# Shaping a nanobody against a thioredoxin-like protein

The target is a thioredoxin-like fold domain-containing protein from Chloroflexota.

Target sequence: MLPLRVYVSATCTVCKYTYELIERLRTIRPDYPVEVIDLDQDSSKRPAFVFGTPTYVVGETVIALGNPELSTLLAWLDHIARVSI

Starting nanobody, numbered sequentially along its chain: EVQLVESGGGLVQPGGSLRLSCTTSTSISRLNILGWYRQAPGKQRELVASINSAGITLYADSMKGRFTISRDNARNTVFLEMNNLTTEDTAVYYCNALLFSGGEGLGDYWGQGTQVTVSS

Co-folded model of the target and the binder:
Amino acid sequence: MLPLRVYVSATCTVCKYTYELIERLRTIRPDYPVEVIDLDQDSSKRPAFVFGTPTYVVGETVIALGNPELSTLLAWLDHIARVSI
Amino acid sequence: EVQLVESGGGLVQPGGSLRLSCTTSTSISRLNILGWYRQAPGKQRELVASINSAGITLYADSMKGRFTISRDNARNTVFLEMNNLTTEDTAVYYCNALLFSGGEGLGDYWGQGTQVTVSS
Repeated sequence: MLPLRVYVSATCTVCKYTYELIERLRTIRPDYPVEVIDLDQDSSKRPAFVFGTPTYVVGETVIALGNPELSTLLAWLDHIARVSI
Repeated sequence: EVQLVESGGGLVQPGGSLRLSCTTSTSISRLNILGWYRQAPGKQRELVASINSAGITLYADSMKGRFTISRDNARNTVFLEMNNLTTEDTAVYYCNALLFSGGEGLGDYWGQGTQVTVSS
């Protein structure tokens, strides 16, 4: 199961809602690995396809730009798990 | 209940193009994930492309660069543009909708399929 990577930054005013969303995700799917990556602390971890924050990524696939609805995020994570090899 | 109706299939020569359409009985903005799958004779159904309510897309590796999924919320329609077709693209193409229903996970809805035949 590839981790959900969530890219955040200090200048991201909506990232407080990002952390809240991640905590709700962890409550519903405690088995799903989630990595929060703060680009202000380690910009070398920024993939070329990440242009802003928050950005939600699985593998090399951007699955959300900005904060998605929780149901949309959950549905996409389940879908990727079903169709990914 | 979500009903899906595919159209746009047919016979096409190799190198040709087709656009498939799928019309839904409900607003596609309410569906979490829309997708196209295909099944060739004697093979398992496989993902071609999917698109979520935010417009984020996923393609099977073999379809990248040739196929494009898109959506038109005003017409409740999802499209598959297929270019540079080969005989290996011959299959029945199915529209699929996934709806997250809370504790039960994703609900699956399928169309009847539309035949695409690539032959010289």

All structures and binding effects described here are computed predictions, not laboratory measurements.

## Across the binding loops

Trial 1. What does D108E do in the binder's CDR3? The starting sequence, our first working design, has no reliable placement on the target, so Asp108 has no assignable partners.

Prediction: Binding is expected to stay about the same. Glu108 forms a salt bridge with target Arg82, but lengthening an acidic side chain brings no evident gain, and Asp108 stays.

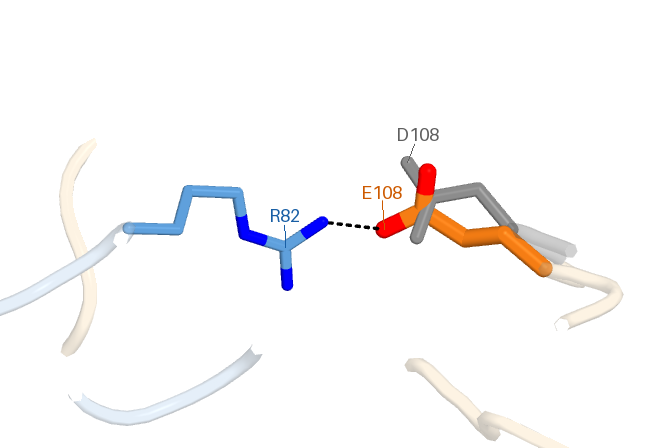
D108E beside target Arg82, with the old side chain in gray, the new one in orange and the target in blue. These views use one predicted model apiece and draw its polar contacts as dashes; the text follows the consensus of the predictions, so the two can differ.

Trial 2. How does I33L fare, moving the branch point of a CDR1 side chain whose contacts are likewise unknown?

Prediction: The replacement is computed to be unfavorable and is dropped. The binder's placement remains uncertain, leaving no contacts to explain why.

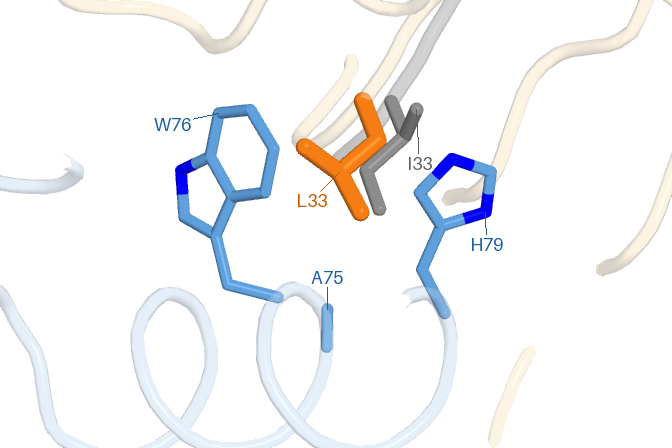
I33L with target Ala75, Trp76 and His79.

Trial 3. What about I51T/S53T/L58H/L98P, which alters three CDR2 residues and puts proline in CDR3, all at positions without established partners?

Prediction: The set is predicted to impair binding and is discarded. No dependable complex emerges. Proline may strain the backbone, but its effect cannot be separated from the others.

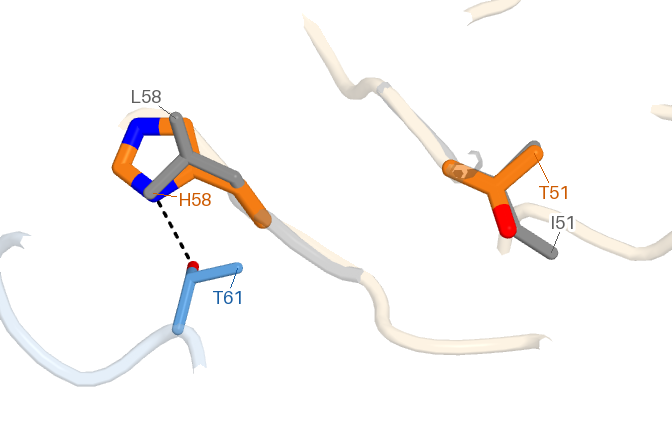
L58H and I51T with target Thr61, the old binder superimposed on the new pose.

Trial 4. Still without contacts to go on, what would you expect from S50L/N52W/L106E/D108Y, which adds bulk to CDR2 and relocates a negative charge in CDR3?

Prediction: Predicted affinity decreases, and the working design stands. The binding geometry is unresolved, so no particular replacement can be blamed.

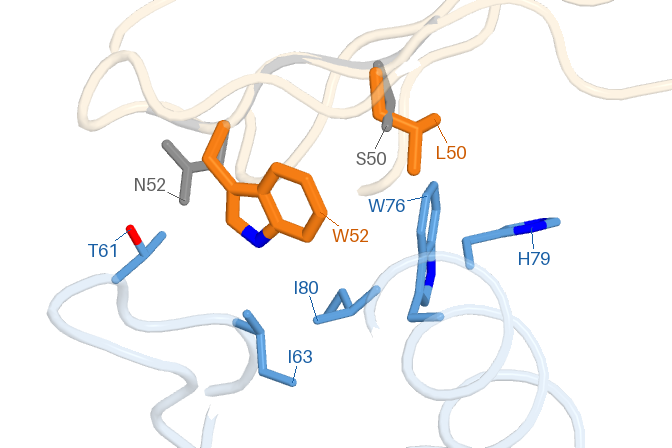
N52W and S50L with target Thr61, Ile63, Trp76, His79 and Ile80, the old binder superimposed on the new pose.

Trial 5. What happens when L98R trades a hydrophobic CDR3 residue, its partners undetermined, for a positive charge?

Prediction: Arginine is predicted to be tolerated, with no real gain. It does not settle how the binder docks, and Leu98 is retained.

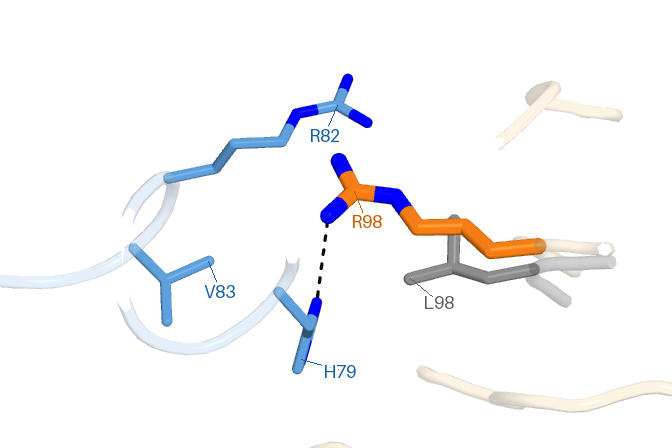
L98R with target His79, Arg82 and Val83.

Trial 6. How does S29L/I33M/I56R/L58I turn out, changing two residues each in CDR1 and CDR2, none with defined contacts?

Prediction: This combination is expected to hurt and is left behind. Without a trustworthy arrangement of the two proteins, the cause stays open.

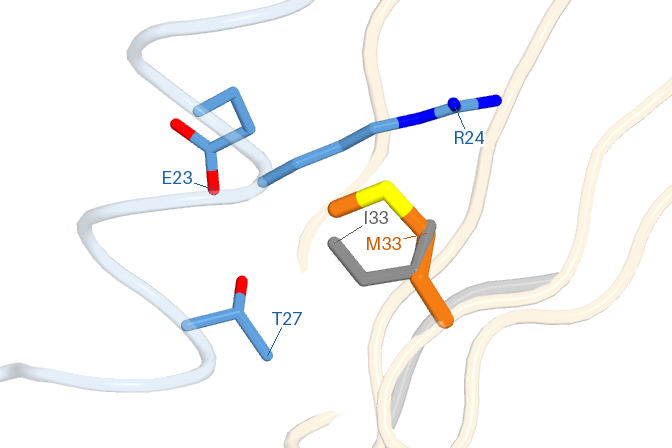
I33M with target Glu23, Arg24 and Thr27, the old binder superimposed on the new pose.

Trial 7. What follows from I51V, which trims a carbon from a CDR2 residue with no known target neighbor?

Prediction: Predicted affinity is essentially unchanged. Docking remains ambiguous, and the working design keeps Ile51.

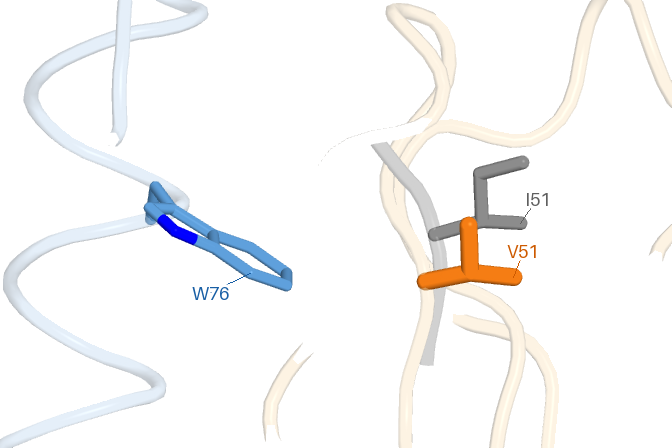
I51V with target Trp76.

Trial 8. And what of F100Y, which adds a hydroxyl to a CDR3 ring whose contacts are also undefined?

Prediction: The replacement is predicted to improve binding, and it enters the working design. The binder now has a credible placement, with Tyr100 lying against Ser71, Leu74, Ala75 and Asp78 of a target helix and hydrogen bonding to Asp78. Tyrosine plausibly suits this mixed surface because it keeps a ring for the nonpolar residues while adding a polar group.

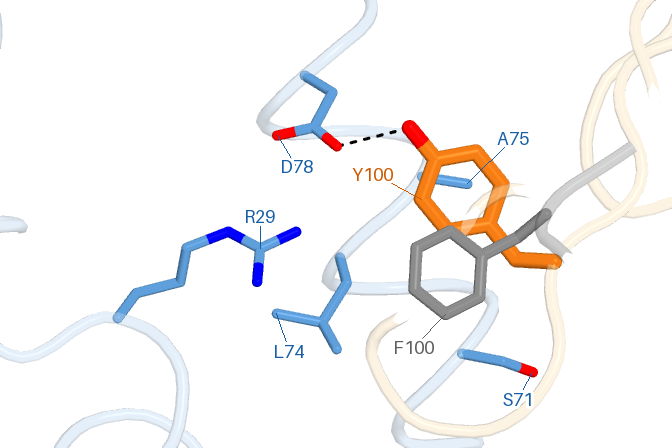
F100Y with target Arg29, Ser71, Leu74, Ala75 and Asp78.

## CDR1, CDR2 and the target helix

Trial 9. In CDR1, binder Asn32 rests against target Ala75. What does a tyrosine do here, in N32Y?

Prediction: It is computed to be unfavorable, so Asn32 stays. The complex loses its well-defined arrangement, perhaps because the ring needs more room than this spot beside the helix offers.

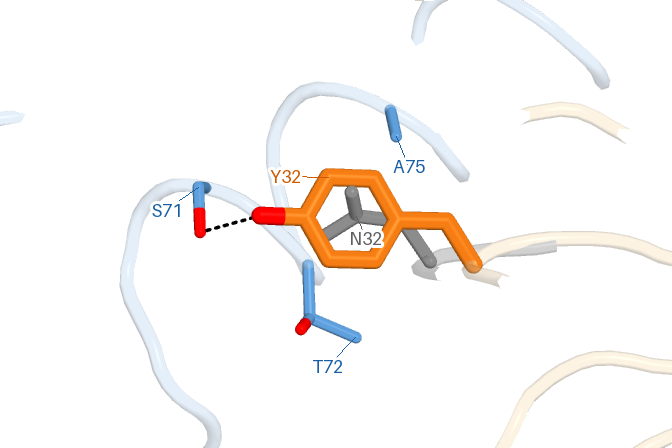
N32Y with target Ser71, Thr72 and Ala75.

Trial 10. Binder Ser50, in CDR2, touches target Trp76 and His79 and hydrogen bonds to the histidine. How does S50R fare?

Prediction: The replacement is predicted to be severely damaging and is rejected. The binder can no longer be placed reliably. A long, charged side chain probably cannot fit where serine approaches the target's rings so closely.

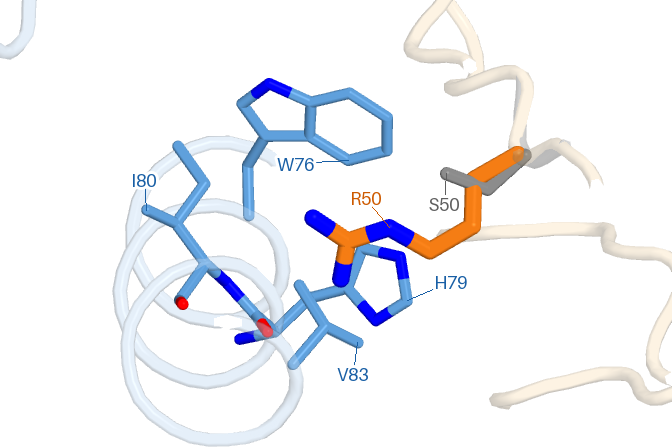
S50R with target Trp76, His79, Ile80 and Val83, the variant superimposed on the earlier design's pose.

Trial 11. Nearby in CDR2, Asn52 sits against target Thr72 and Trp76. What comes of N52D, which keeps the shape but adds a negative charge?

Prediction: Predicted affinity increases greatly, and Asp52 joins the working design. It keeps both neighbors and gains a hydrogen bond to target Trp76. Elsewhere, binder Asn32 reaches target Ser71 and binder Ile56 reaches target Ala64, while binder Ser50 loses touch with Trp76. A carboxylate is a strong acceptor for the tryptophan ring's NH, which may account for the gain, along with the adjusted packing around it.

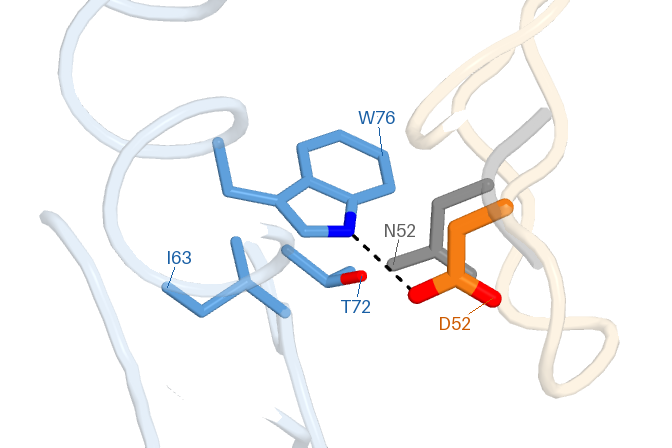
N52D with target Ile63, Thr72 and Trp76.

Trial 12. Binder Asn32 now hydrogen bonds to target Ser71 and Thr72 and contacts Ala75. Binder Ser53 in CDR2 only grazes Thr72, while Ser101 and Gly102 in CDR3 make no lasting contact. What does N32D/S53R/S101T/G102L do?

Prediction: The set is predicted to be advantageous, and all four replacements are carried forward. Asp32 preserves the asparagine's contacts and adds a hydrogen bond to the backbone of target Thr72. Arg53 also hydrogen bonds to Thr72, Leu102 brushes target Ile28, Leu70 and Leu74, and Thr101 stays unengaged. Richer hydrogen bonding around Thr72 is a plausible cause, though no replacement can be credited alone.

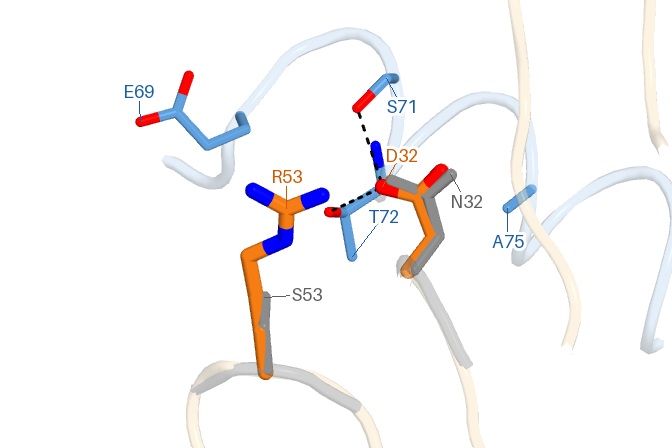
N32D and S53R with target Glu69, Ser71, Thr72 and Ala75.

## CDR3 beside target Arg82

Trial 13. Binder Leu106 lies against target Ala75 and Arg82. What is the effect of making it aromatic with L106Y?

Prediction: Tyrosine is expected to hurt, and Leu106 remains. The new ring contacts target Asp78 instead, while binder Ile56 loses target Ala64 and binder Tyr100 loses target Ala75. The larger side chain seems to disturb packing well beyond its own site.

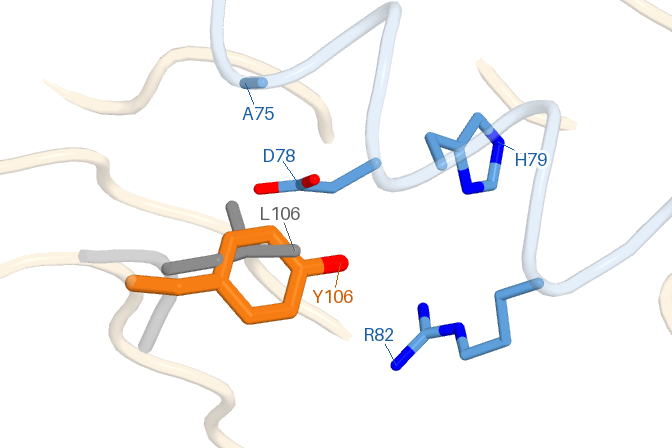
L106Y with target Ala75, Asp78, His79 and Arg82.

## CDR1 and its neighbors

Trial 14. Binder Leu34 belongs to CDR1 but has no persistent contact with the target. What does shortening it with L34V change?

Prediction: The replacement is computed to be roughly neutral and is not adopted. Val34 also stays clear of the target, which probably explains the indifference. Binder Leu106 picks up a contact with target Asp78, to no apparent benefit.

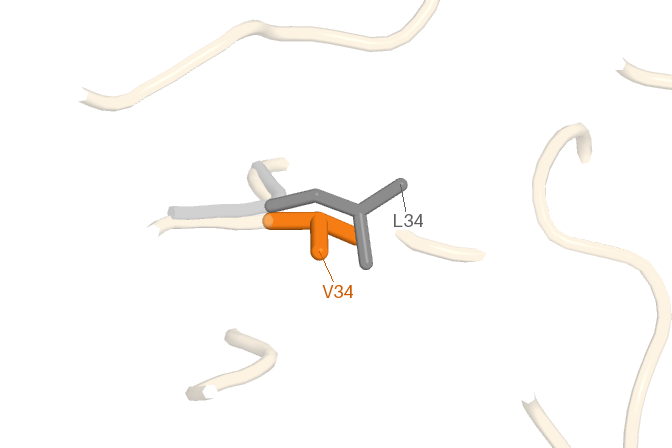
L34V, with no target residue near enough to be drawn.

Trial 15. Next door, binder Ile33 nestles against target Ala75, Trp76 and His79. What happens when I33A reduces it to a methyl group?

Prediction: Predicted affinity decreases sharply, so Ile33 is kept. Ala33 only skims target Trp76. Binder Ser50 loses both its packing and its hydrogen bond with target His79, and binder Asp52 slips off target Thr72. A new hydrogen bond from binder Tyr37 to His79 and a salt bridge from binder Arg53 to target Glu69 do not compensate. Isoleucine probably supplies hydrophobic packing that also holds its neighbors in register.

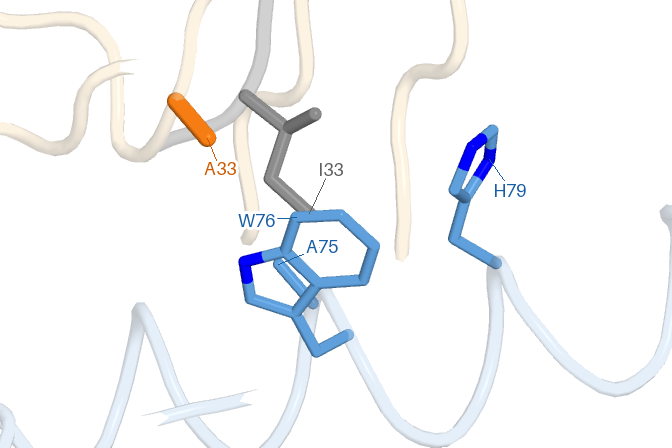
I33A with target Ala75, Trp76 and His79.

Trial 16. What if I33W instead enlarges that side chain where it meets target Ala75, Trp76 and His79?

Prediction: Tryptophan is predicted to impair binding heavily, and Ile33 again stays. Trp33 keeps the same neighbors and hydrogen bonds to the backbone of target Ala75, and binder Tyr100 regains a contact with target Asp78. However, binder Asp32 loses its hold on target Ser71 and its bond to the Thr72 backbone, suggesting that the ring pushes CDR1 out of position. Alanine and, in the starting design, leucine were also computed to be unfavorable, so both size and shape appear to matter here.

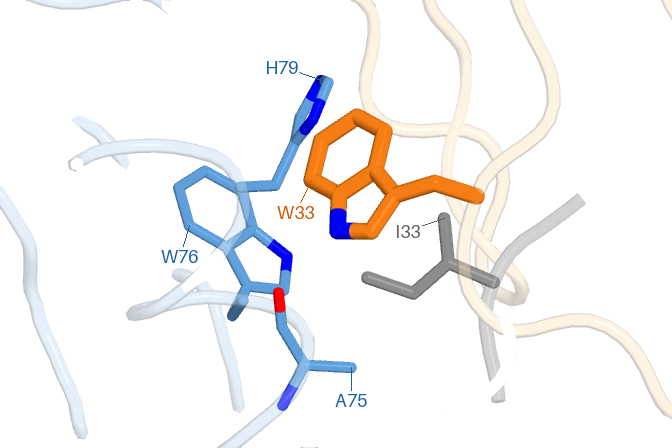
I33W with target Ala75, Trp76 and His79.

Trial 17. In the working design, Asp32 hydrogen bonds to target Ser71 and Thr72, Asp52 to target Trp76, and Arg53 to target Thr72, while Thr101 has no regular partner. What does D32N/D52N/R53N/T101S do, neutralizing three charges and trimming a methyl group?

Prediction: The combination is computed to be strongly unfavorable and is not kept. Asn32 still hydrogen bonds to target Ser71 and Thr72 but loses the backbone bond and its packing against Ser71. Asn52 keeps its neighbors without the hydrogen bond to target Trp76. Asn53 both bonds to and rests on Thr72, Ser101 stays free, and binder Leu106 gains target Asp78. Trial 11 makes the loss of Asp52 a likely contributor, but the other replacements' shares are unknown.

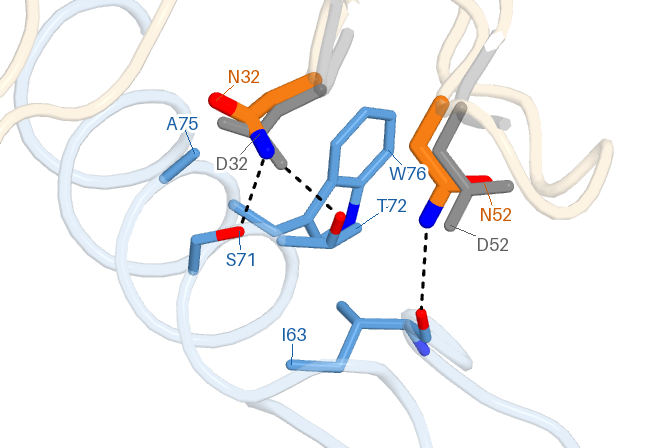
D32N and D52N with target Ile63, Ser71, Thr72, Ala75 and Trp76.

## The interface as a whole

The best design overall is the working design from trial 12. It carries N32D/N52D/S53R/F100Y/S101T/G102L, has a confidently modelled interface, and is predicted to bind far better than the starting nanobody.

Final sequence: EVQLVESGGGLVQPGGSLRLSCTTSTSISRLDILGWYRQAPGKQRELVASIDRAGITLYADSMKGRFTISRDNARNTVFLEMNNLTTEDTAVYYCNALLYTLGEGLGDYWGQGTQVTVSS

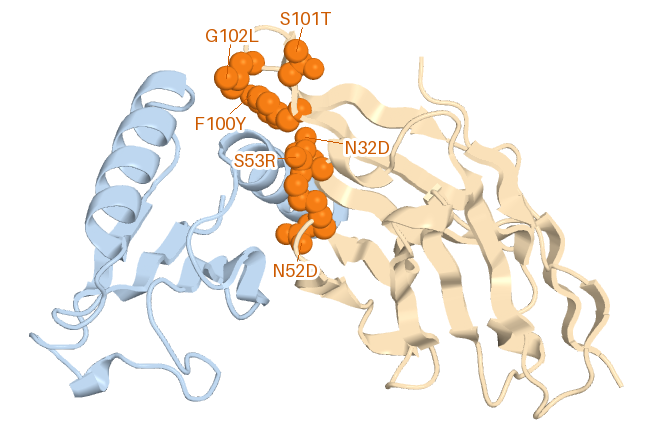
The final complex, with the target in pale blue, the binder in pale orange and side chains that differ from the start as orange spheres.

So what does this target want from a binder? The predictions favor one that follows the target helix from Ser71 to Val83. At the Ser71 end, they favor short hydrogen bond acceptors. The clearest case is binder Asp52, facing target Trp76. Binder Asp32 bonds to target Ser71 and Thr72, and the longer donor Arg53 to Thr72, though these two are supported only as part of a group.

Along the middle of the helix, the predictions favor a close fit: isoleucine at binder position 33 against target Ala75, Trp76 and His79, a small polar residue at 50 beside His79, and tyrosine at 100 over Ser71, Leu74 and Ala75. That tyrosine's initial hydrogen bond to target Asp78 is absent from the final model, so it may not be essential.

Aliphatic binder residues surround this center. Ile56 covers target Ile63, Ala64, Leu65 and Trp76, while Leu58 meets target Trp76, Leu98 target His79, Leu106 target Ala75 and Arg82, and framework Leu47 target Val83. Most were never varied alone, so their preferences are less certain. An acid at binder position 108 pairs with target Arg82.

The predictions argue against bulky replacements such as tyrosine at binder positions 32 and 106 or arginine at 50, against shrinking, enlarging or reshaping Ile33, and against returning Asp52 to an amide. They favor preserving the existing fit along the helix over gaining a new contact at its expense.